The target is the PTS EIIA type-1 domain of the raffinose carrier protein from Pediococcus pentosaceus.

Target sequence: DPTFAAGTLGDGFAIKPSDGRILAPFDATVRQVFTTRHAVGLVGDNGIVLLIHIGLGTVKLRGTGFISYVEEGQHVQQGDELLEFWDPTIKQAGLDDTVIMTVTN

Starting nanobody, numbered sequentially along the chain: EVQLVESGGGLVQPGGSLTLSCAASGFTVSTSNMAWYRQAPGKKRELVAGITRWGRTHYMDSVKGRFTISRDNAKNSVYLQMNSLRAEDTAVYYCARVDGPGPGSPDNPISWGQGTLVTVSS

Modelled complex:
């Protein structure tokens, strides 16, 4: 049950997570799962190309506290879990845990 | 009232093992995100391991493969199995409830236990 504190950052928006789960917002094909699993790119069946990025600077955690449930090329349906993160790991590193969703097309 | 009581700490030689226990009251462990933190003398309290309400576990890099977090929902308790202990694992270990967004921020402070001391000494 995600909680949204939406704000526009360029061509996207930002939310504060409530439970550390990132769900597919629409039916899509996974374009990219970043090696450190802190971000995922989707190509929606609706034509939207979306990048979902967990936190700011979180690549520095080298995947600690991040889990992917999907692989590149996988088709997902709205509501399917994509990534999970454990917020205490982000906060312990002193990093911002805001989730950024950016439309890239 | 939320209470967390740690036990199982003690003196152990390097390479040894200990099991820490955390008995919780005032809330249900099975529906909470729980964690172990530790604090060595003169250092900041640091996250060691966590278990989400869905059962997913997380570990700091230096303890992966040596420590295992688990829970017993019937006993409303959380455990930390610590194997292959090293001198740098010496610390007071704290059980914590880490629910909600931004645990440890001013708006969502962490609920702590009193701690149990683990000393790893040759």
């Amino acid at each position: 049950d995600p909680t949204f504190a939406a704000g526009t950052l360029g061509d996207g928006f930002a939310i504060k997570p409530s439970d550390g789960r990132i769900l597919a917002p629409f039916d899509a094909t996974v374009r990219q799962v970043f090696t450190t699993r802190h971000a995922v790119g989707l190509v929606g069946d609706n034509g939207i190309v979306l990048l979902i990025h967990i936190g700011l600077g979180t690549v520095k955690l080298r995947g600690t506290g991040f889990i992917s449930y999907v692989e590149e090329g996988q088709h997902v349906q709205q509501g399917d879990e994509l990534l999970e993160f454990w917020d205490p790991t982000i906060k312990q590193a002193g990093l911002d845990d805001t989730v950024i969703m950016t439309v890239t097309n | 009232e939320v209470q967390l009581v740690e036990s199982g700490g003690g003196l152990v030689q390097p390479g040894g093992s200990l099991t820490l226990s955390c008995a919780a009251s005032g809330f249900t462990v099975s529906t909470s995100n729980m964690a172990w933190y530790r604090q060595a003398p003169g250092k900041k309290r640091e996250l060691v391991a966590g278990i989400t309400r869905w059962g997913r576990t997380h570990y700091m890099d230096s303890v992966k493969g040596r420590f295992t977090i688990s829970r017993d929902n019937a006993k409303n308790s959380v455990y930390l199995q610590m194997n292959s202990l090293r001198a740098e694992d010496t610390a007071v270990y704290y059980c914590a409830r880490v629910d909600g967004p931004g645990p440890g921020s001013p708006d969502n402070p962490i609920s702590w236990g009193q701690g149990t001391l683990v000393t790893v000494s040759s």

Every structure and binding outcome described here comes from prediction, and none has been measured.

## Trial 1: G50P and W54R

The swaps G50P and W54R, both in the nanobody's second binding loop, CDR2, are predicted to diminish binding. Proline restricts a backbone that glycine leaves flexible, and arginine puts a positive charge in place of a broad aromatic ring. Neither design can be placed reliably on the target, so contacts cannot explain the result. The starting design stays.

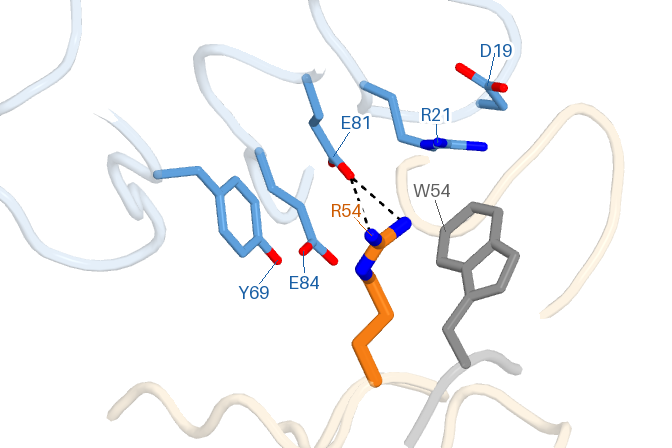
W54R near target Asp19, Arg21, Glu81 and Glu84, with the old side chain gray, the new one orange and target residues blue. The close-ups each come from a single predicted structure, whose polar contacts are dashed; a bond that most other predictions lack is treated as absent in the text.

## Trial 2: A35V, I51L and W54D

Combining A35V in CDR1 with I51L and W54D in CDR2 gives a variant that underperforms the start in silico. The first two swaps modestly reshape hydrophobic side chains, while the third trades tryptophan for a small acid. The binding geometry remains uncertain, and no single swap can be blamed.

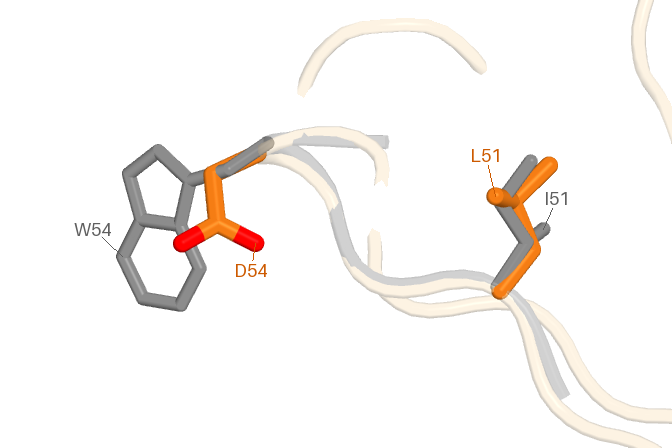
W54D and I51L, with the old binder laid onto the new pose and no target residue close enough to draw.

## Trial 3: A35L, W54Q and R56I

Together, A35L in CDR1 and W54Q and R56I in CDR2 are expected to reduce affinity. The binder gains bulk at position 35, loses a ring at 54 and gives up a charge at 56. There is still no dependable interface to interpret, and the start remains the best design so far.

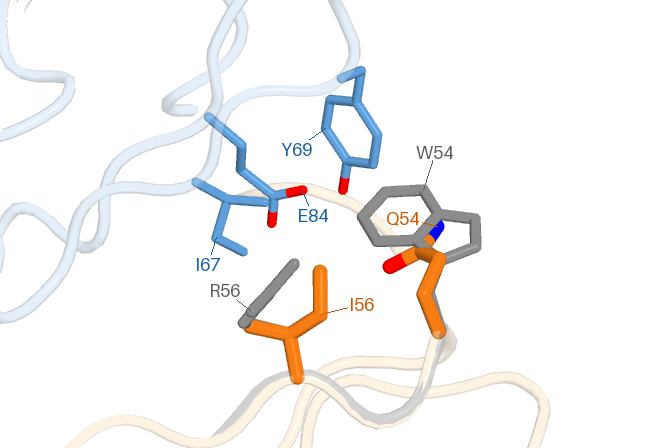
R56I and W54Q with target Ile67, Tyr69 and Glu84, the old binder laid onto the new pose.

## Trial 4: W54D, R56M and G102K

With W54D and R56M in CDR2 and G102K in CDR3, the prediction is a destabilized complex. These swaps make CDR2 more negative and CDR3 more positive, but without a settled orientation we cannot tell what those charges face. None is kept.

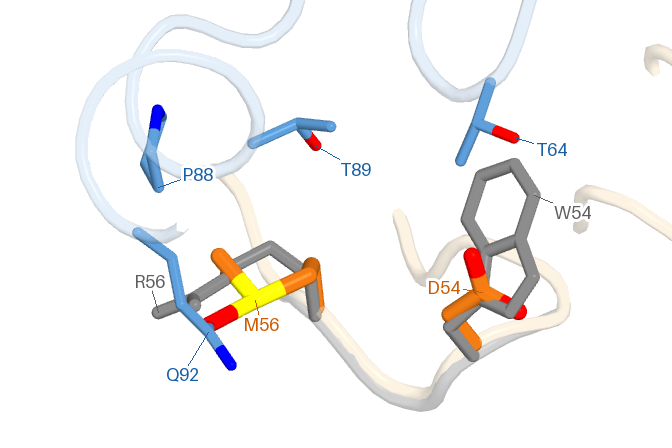
R56M and W54D with target Thr64, Pro88, Thr89 and Gln92, the old binder superimposed on the new pose.

## Trial 5: T52S and R56N

The CDR2 pair T52S and R56N is predicted to boost binding greatly. The nanobody now takes a well-defined position on the target. Its Ser52 hydrogen-bonds to target Glu84 and rests against Trp86, while its Asn56 lies against target Ile67 and hydrogen-bonds to Tyr69 and Glu84.

Both new side chains are smaller than the old ones and can still donate hydrogen bonds, which plausibly lets the loop settle close to the target's carboxylate. Their separate contributions are unknown, and both are carried forward.

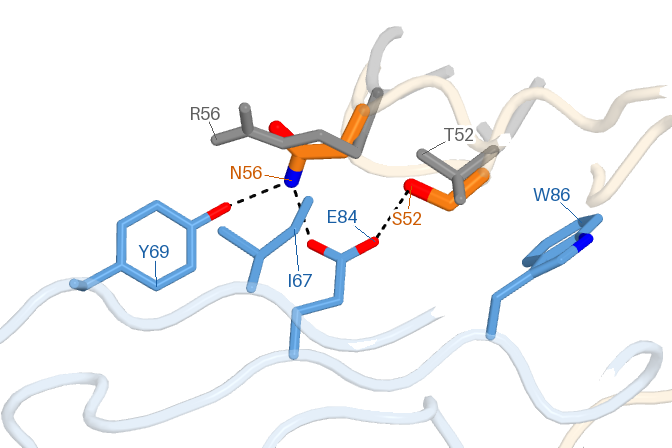
R56N and T52S beside target Ile67, Tyr69, Glu84 and Trp86.

## Trial 6: G100E, P101Y and P106Q

In CDR3, G100E, P101Y and P106Q are expected to enhance affinity by a wide margin. Binder Glu100 meets target Asp19, whereas glycine only grazed the surface. Binder Tyr101 merely brushes target Pro17 and Ser18, giving up the proline's broader packing, and position 106 stays at the fringe of target Lys91.

Elsewhere, binder Asn108 gains a hydrogen bond to target Asp87, and binder Val98 leaves target Trp86. These contacts do not readily explain so large a gain, though removing two prolines may let the loop take a more suitable shape. All three swaps are kept.

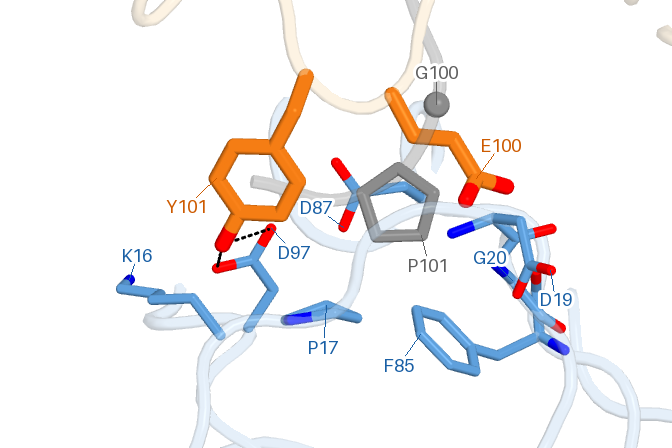
P101Y and G100E near target Pro17, Asp19, Gly20, Phe85 and Asp87, the old binder laid onto the new pose.

## Trial 7: N33W

On its own, N33W in CDR1 is predicted to destabilize the complex severely. Binder Asn33 sits against target Trp86, and with tryptophan in its place the nanobody no longer docks in any reliable way. Pairing aromatic rings can be favorable, but there is probably too little room here. Asn33 stays.

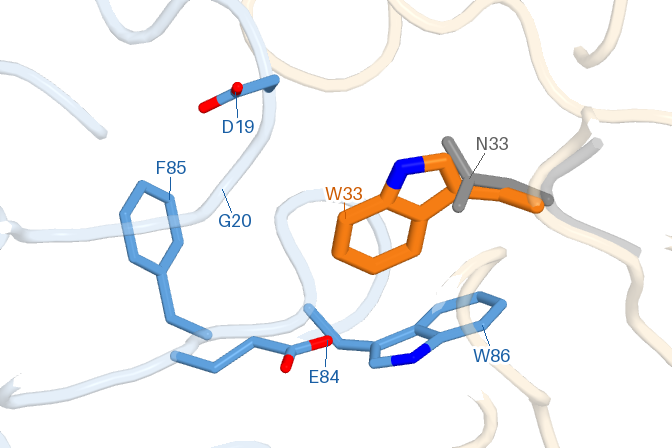
N33W with target Asp19, Gly20, Glu84, Phe85 and Trp86.

## Trial 8: N33Y, W54N and H58N

A variant carrying N33Y in CDR1 and W54N and H58N in CDR2 badly underperforms in silico. In the best design so far, binder Asn33 touches target Trp86, and binder Trp54 lies across target Asp19 and Arg21, hydrogen-bonding to the Asp19 backbone. Binder His58 fits against target Gly65, Ile67 and Trp86 and hydrogen-bonds to Glu84. With all three replaced, no trustworthy binding arrangement remains, and the loss cannot be divided among them.

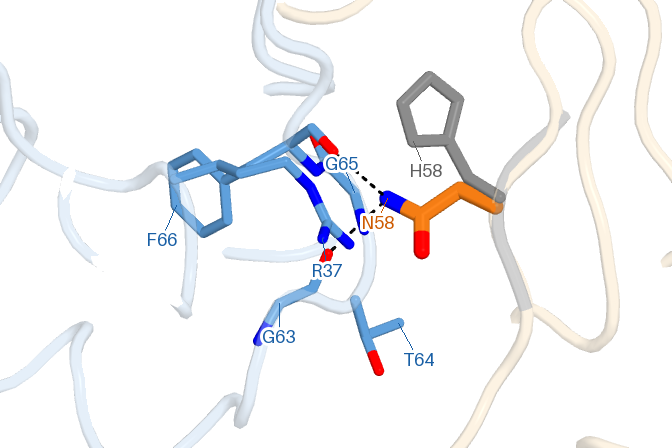
H58N with target Arg37, Gly63, Thr64, Gly65 and Phe66, the old binder overlaid on the new pose.

## Trial 9: H58Y

The single CDR2 swap H58Y is expected to reduce affinity sharply. Tyrosine keeps the histidine's packing against target Gly65, Ile67 and Trp86, and it too hydrogen-bonds to Glu84, so the local contacts do not explain the loss. Farther away, some packing is gained, but binder Asn108 loses its hold on target Asp87 and Pro88. The larger ring may shift how the whole nanobody sits. His58 is retained.

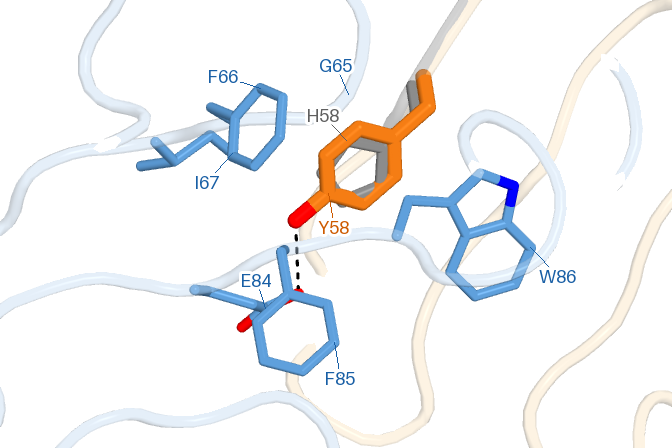
H58Y among target Gly65, Ile67, Glu84 and Trp86.

## Trial 10: S52T, Y101L and Q106P

Making S52T in CDR2 along with Y101L and Q106P in CDR3 is predicted to diminish binding greatly. Binder Leu101 picks up packing against target Asp19, Trp86 and Pro88, and Pro106 remains marginal. However, binder Thr52 lacks the serine's hydrogen bond to target Glu84, and its neighbors Trp54, Asn56 and His58 each give up an interaction. A loosened CDR2 may outweigh the new packing, although no swap is isolated here. The set is not kept.

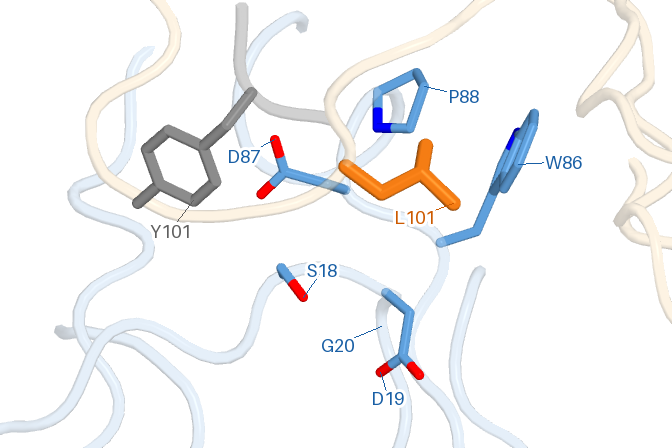
Y101L with target Asp19, Gly20, Trp86, Asp87 and Pro88, the old binder laid onto the new pose.

## Trial 11: Q106E

Q106E in CDR3 is expected to leave affinity about the same. Binder Gln106 only skims target Lys91, and glutamate makes no lasting contact with the target at all. An opposite charge nearby does not guarantee a salt bridge, especially where side chains can turn toward water. The best design so far keeps Gln106.

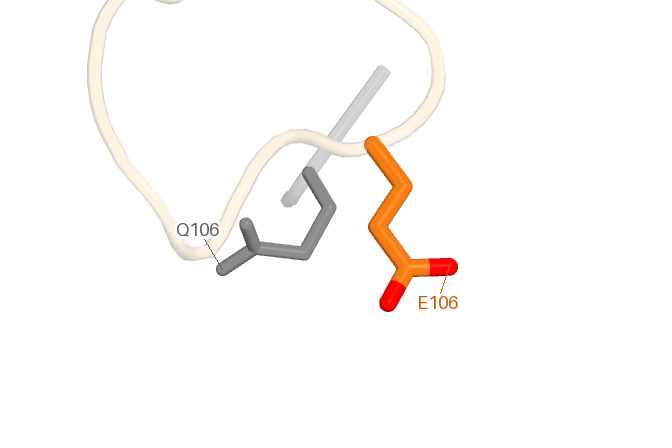
Q106E, with no target residue near enough to be drawn.

## Trial 12: Y101L

With Y101L alone in CDR3, the variant outperforms the best design so far in silico. Where tyrosine hardly reached the target, leucine nestles against Asp19, Gly20, Trp86, Asp87 and Pro88. Its backbone hydrogen-bonds to target Asp19 and to the backbone of Gly20. Binder Asn33 and Arg53 also gain contacts with target Asp19.

The smaller, branched side chain seems to fit this site and draw the main chain within bonding distance. Leu101 is carried forward. The loss in trial 10 therefore probably stems from the accompanying swaps, or from how they combine with leucine.

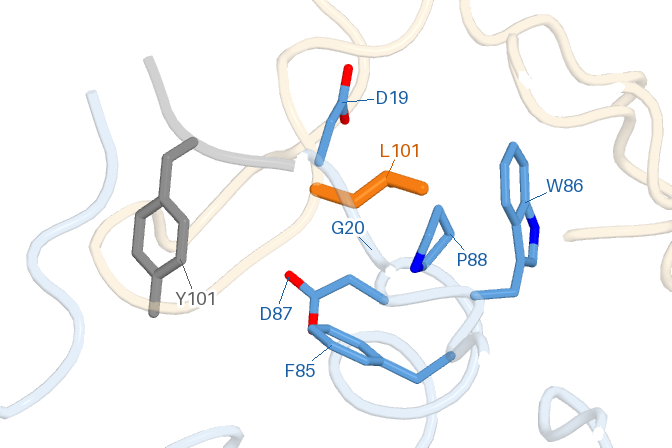
Y101L with target Asp19, Gly20, Phe85, Trp86, Asp87 and Pro88, the old binder superimposed on the new pose.

## Trial 13: S52T and V98P

S52T in CDR2 and V98P in CDR3 are predicted to destabilize the complex slightly. Binder Thr52 touches target Glu84 and Trp86 but again lacks the serine's hydrogen bond. Binder Pro98 keeps the valine's contact with target Trp86 and adds Pro88, while binder Glu100 comes close to the like charge of target Asp19. Gains and losses may nearly cancel. Ser52 and Val98 stay.

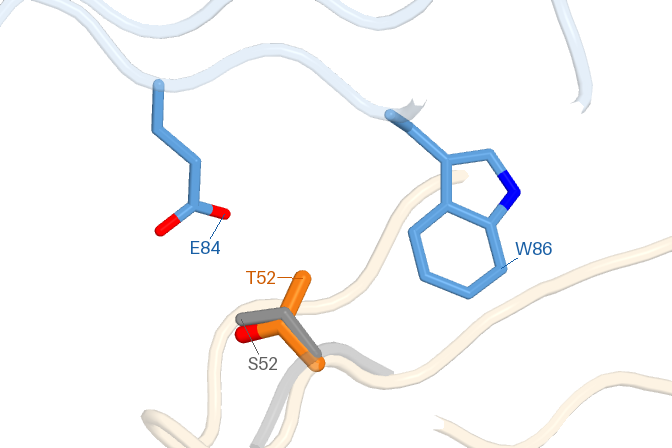
S52T next to target Glu84 and Trp86.

## Trial 14: I51D, E100H and S105Q

The combination of I51D in CDR2 with E100H and S105Q in CDR3 is expected to reduce affinity substantially. Binder His100 loses the glutamate's packing against target Asp19, and binder Gln105 loses the backbone hydrogen bond that serine made to target Lys91. Position 51 scarcely meets the target in either form, but it usually faces a nanobody's core, where aspartate would be costly. Any of the three could contribute, and none is kept.

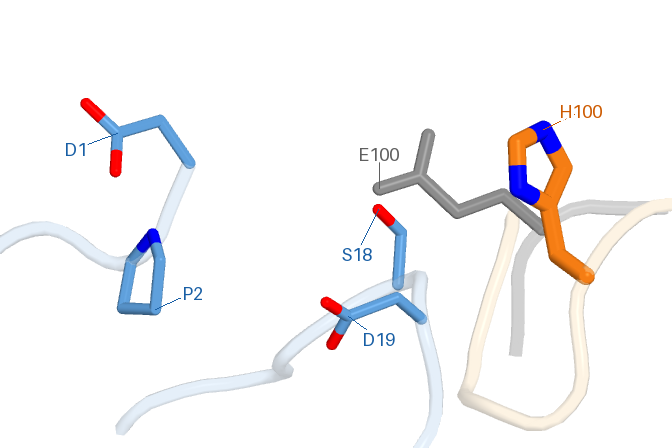
E100H near target Asp1, Pro2, Ser18 and Asp19.

## Trial 15: W54R, E100N and Q106P

Introducing W54R in CDR2 with E100N and Q106P in CDR3 yields a design that underperforms heavily in silico. Binder Arg54 forms salt bridges with target Glu81 and Glu84, but it abandons Asp19 and sits near the positive Arg21. Binder Asn100 makes new hydrogen bonds to the target backbone, and Pro106 stays peripheral.

Meanwhile, the hydrogen bonds from binder Ser52 to target Glu84 and from binder Leu101 to target Asp19 disappear. The new polar contacts apparently do not repay what they displace, and the best design so far is unchanged.

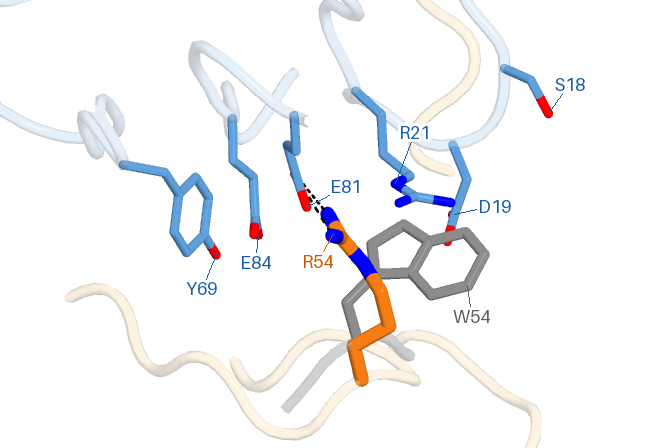
W54R with target Asp19, Arg21, Tyr69, Glu81 and Glu84.

## Trial 16: E100N

By itself, E100N in CDR3 is predicted to diminish binding steeply. Glutamate rests against target Asp19, whereas the shorter asparagine hydrogen-bonds to that residue's backbone. Removing an acid beside another acid might look helpful, so simple charge reasoning does not account for this result.

A shift in seating is a possible cause: binder Asn33 loses target Trp86, which binder Ala35 and Leu47 now touch, and binder Arg53 loses its packing against target Asp19. Glu100 is retained.

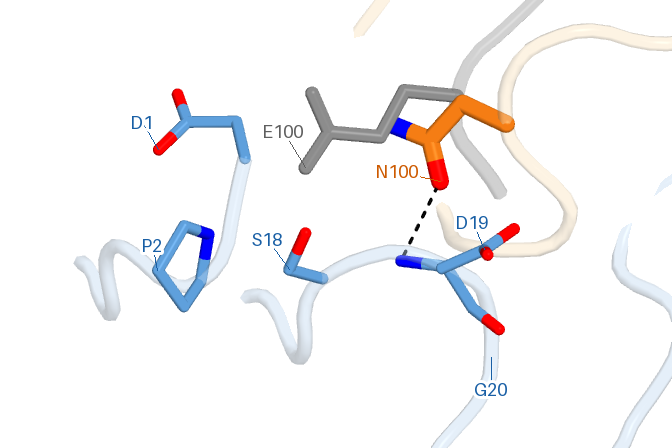
E100N near target Ser18, Asp19 and Gly20.

## Trial 17: A35I, H58F and P103T

A35I, H58F and P103T, one in each CDR, are predicted to destabilize the complex greatly. In the best design so far, binder Ala35 grazes target Trp86, binder His58 hydrogen-bonds to target Glu84, and binder Pro103 lies against target Pro17, Asp97 and Thr98. The variant cannot be positioned with any certainty and is dropped. Phenylalanine's inability to make the histidine's hydrogen bond may matter, as may the other two swaps.

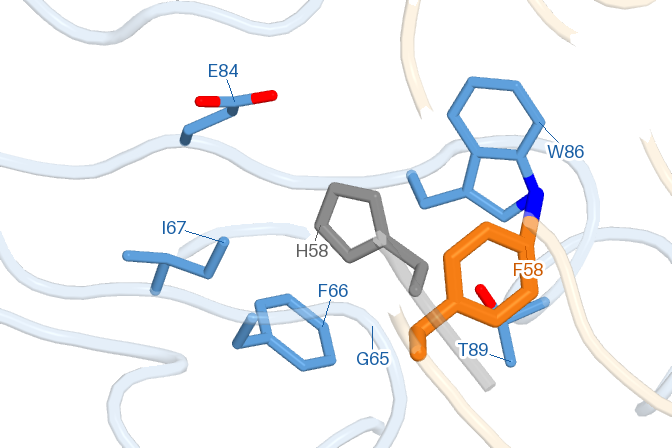
H58F among target Gly65, Ile67, Glu84 and Trp86.

## Trial 18: N108L

After N108L in CDR3, the design performs about equally well in silico. Binder Asn108 touches target Pro88 and Lys91, while leucine finds no steady partner. New hydrogen bonds, from the binder's Pro103 backbone to target Lys16 and from its Ser105 to target Asp87, may compensate, or the asparagine may simply contribute little. Asn108 stays.

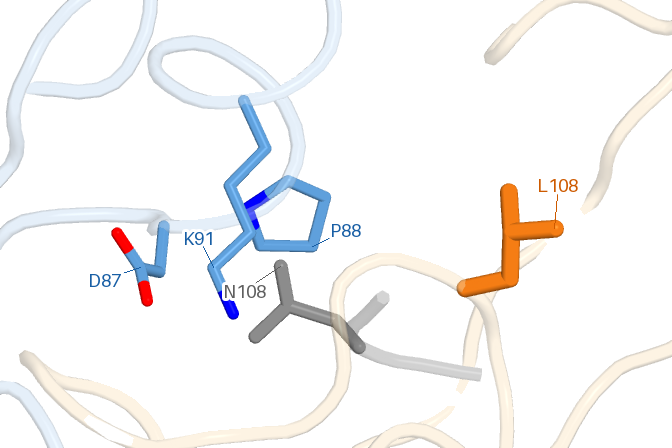
N108L beside target Asp87, Pro88 and Lys91.

## Trial 19: W54R and P103G

Pairing W54R in CDR2 with P103G in CDR3 is expected to reduce affinity. Binder Arg54 again bridges to target Glu81 and Glu84 while losing Asp19 and approaching the like-charged Arg21. Binder Gly103 only brushes the patch that proline covered, and binder His58 loses its hydrogen bond to target Glu84. Charge repulsion and lost packing are both plausible causes, and neither swap is kept.

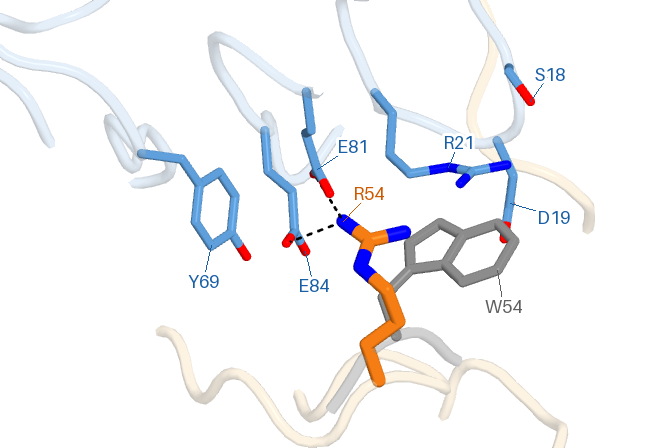
W54R near target Ser18, Asp19, Arg21, Glu81 and Glu84.

## What this target wants from a binder

The best design overall is that of trial 12, which far outperforms the start in silico and differs from it by T52S, R56N, G100E, P101L and P106Q.

Final nanobody: EVQLVESGGGLVQPGGSLTLSCAASGFTVSTSNMAWYRQAPGKKRELVAGISRWGNTHYMDSVKGRFTISRDNAKNSVYLQMNSLRAEDTAVYYCARVDELGPGSQDNPISWGQGTLVTVSS

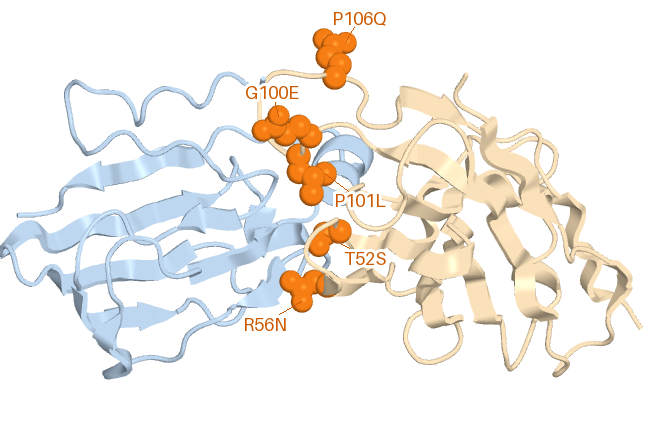
The whole final complex, with the target pale blue, the binder pale orange and the side chains that differ from the start as orange spheres.

The predictions favor a binder that fits closely around target Asp19, Glu84 and Trp86. Facing Glu84, they favor compact hydrogen-bonding side chains in CDR2: Ser52, Asn56 and His58, with the first two supported as a pair. Binder Asn33 supplies a small polar group between target Asp19 and Trp86. Binder Trp54 covers target Asp19 and Arg21, and every variant replacing it underperforms in silico, though always alongside other swaps.

In CDR3, single swaps support leucine over tyrosine at position 101 and glutamate over asparagine at 100. Binder Pro103 extends the modelled interface to target Pro17, Asp97 and Thr98. The framework also takes part, with Leu47 against target Pro88 and Thr89 and Asp61 in a salt bridge with target Arg62, although neither position is varied. Binder positions 106 and 108 each accept a swap with little predicted effect.

The predictions argue against larger aromatic rings at binder positions 33 and 58 and, more tentatively, against an acid at 51 or arginine at 54. They favor new contacts that leave the existing fit around target Asp19, Glu84 and Trp86 intact.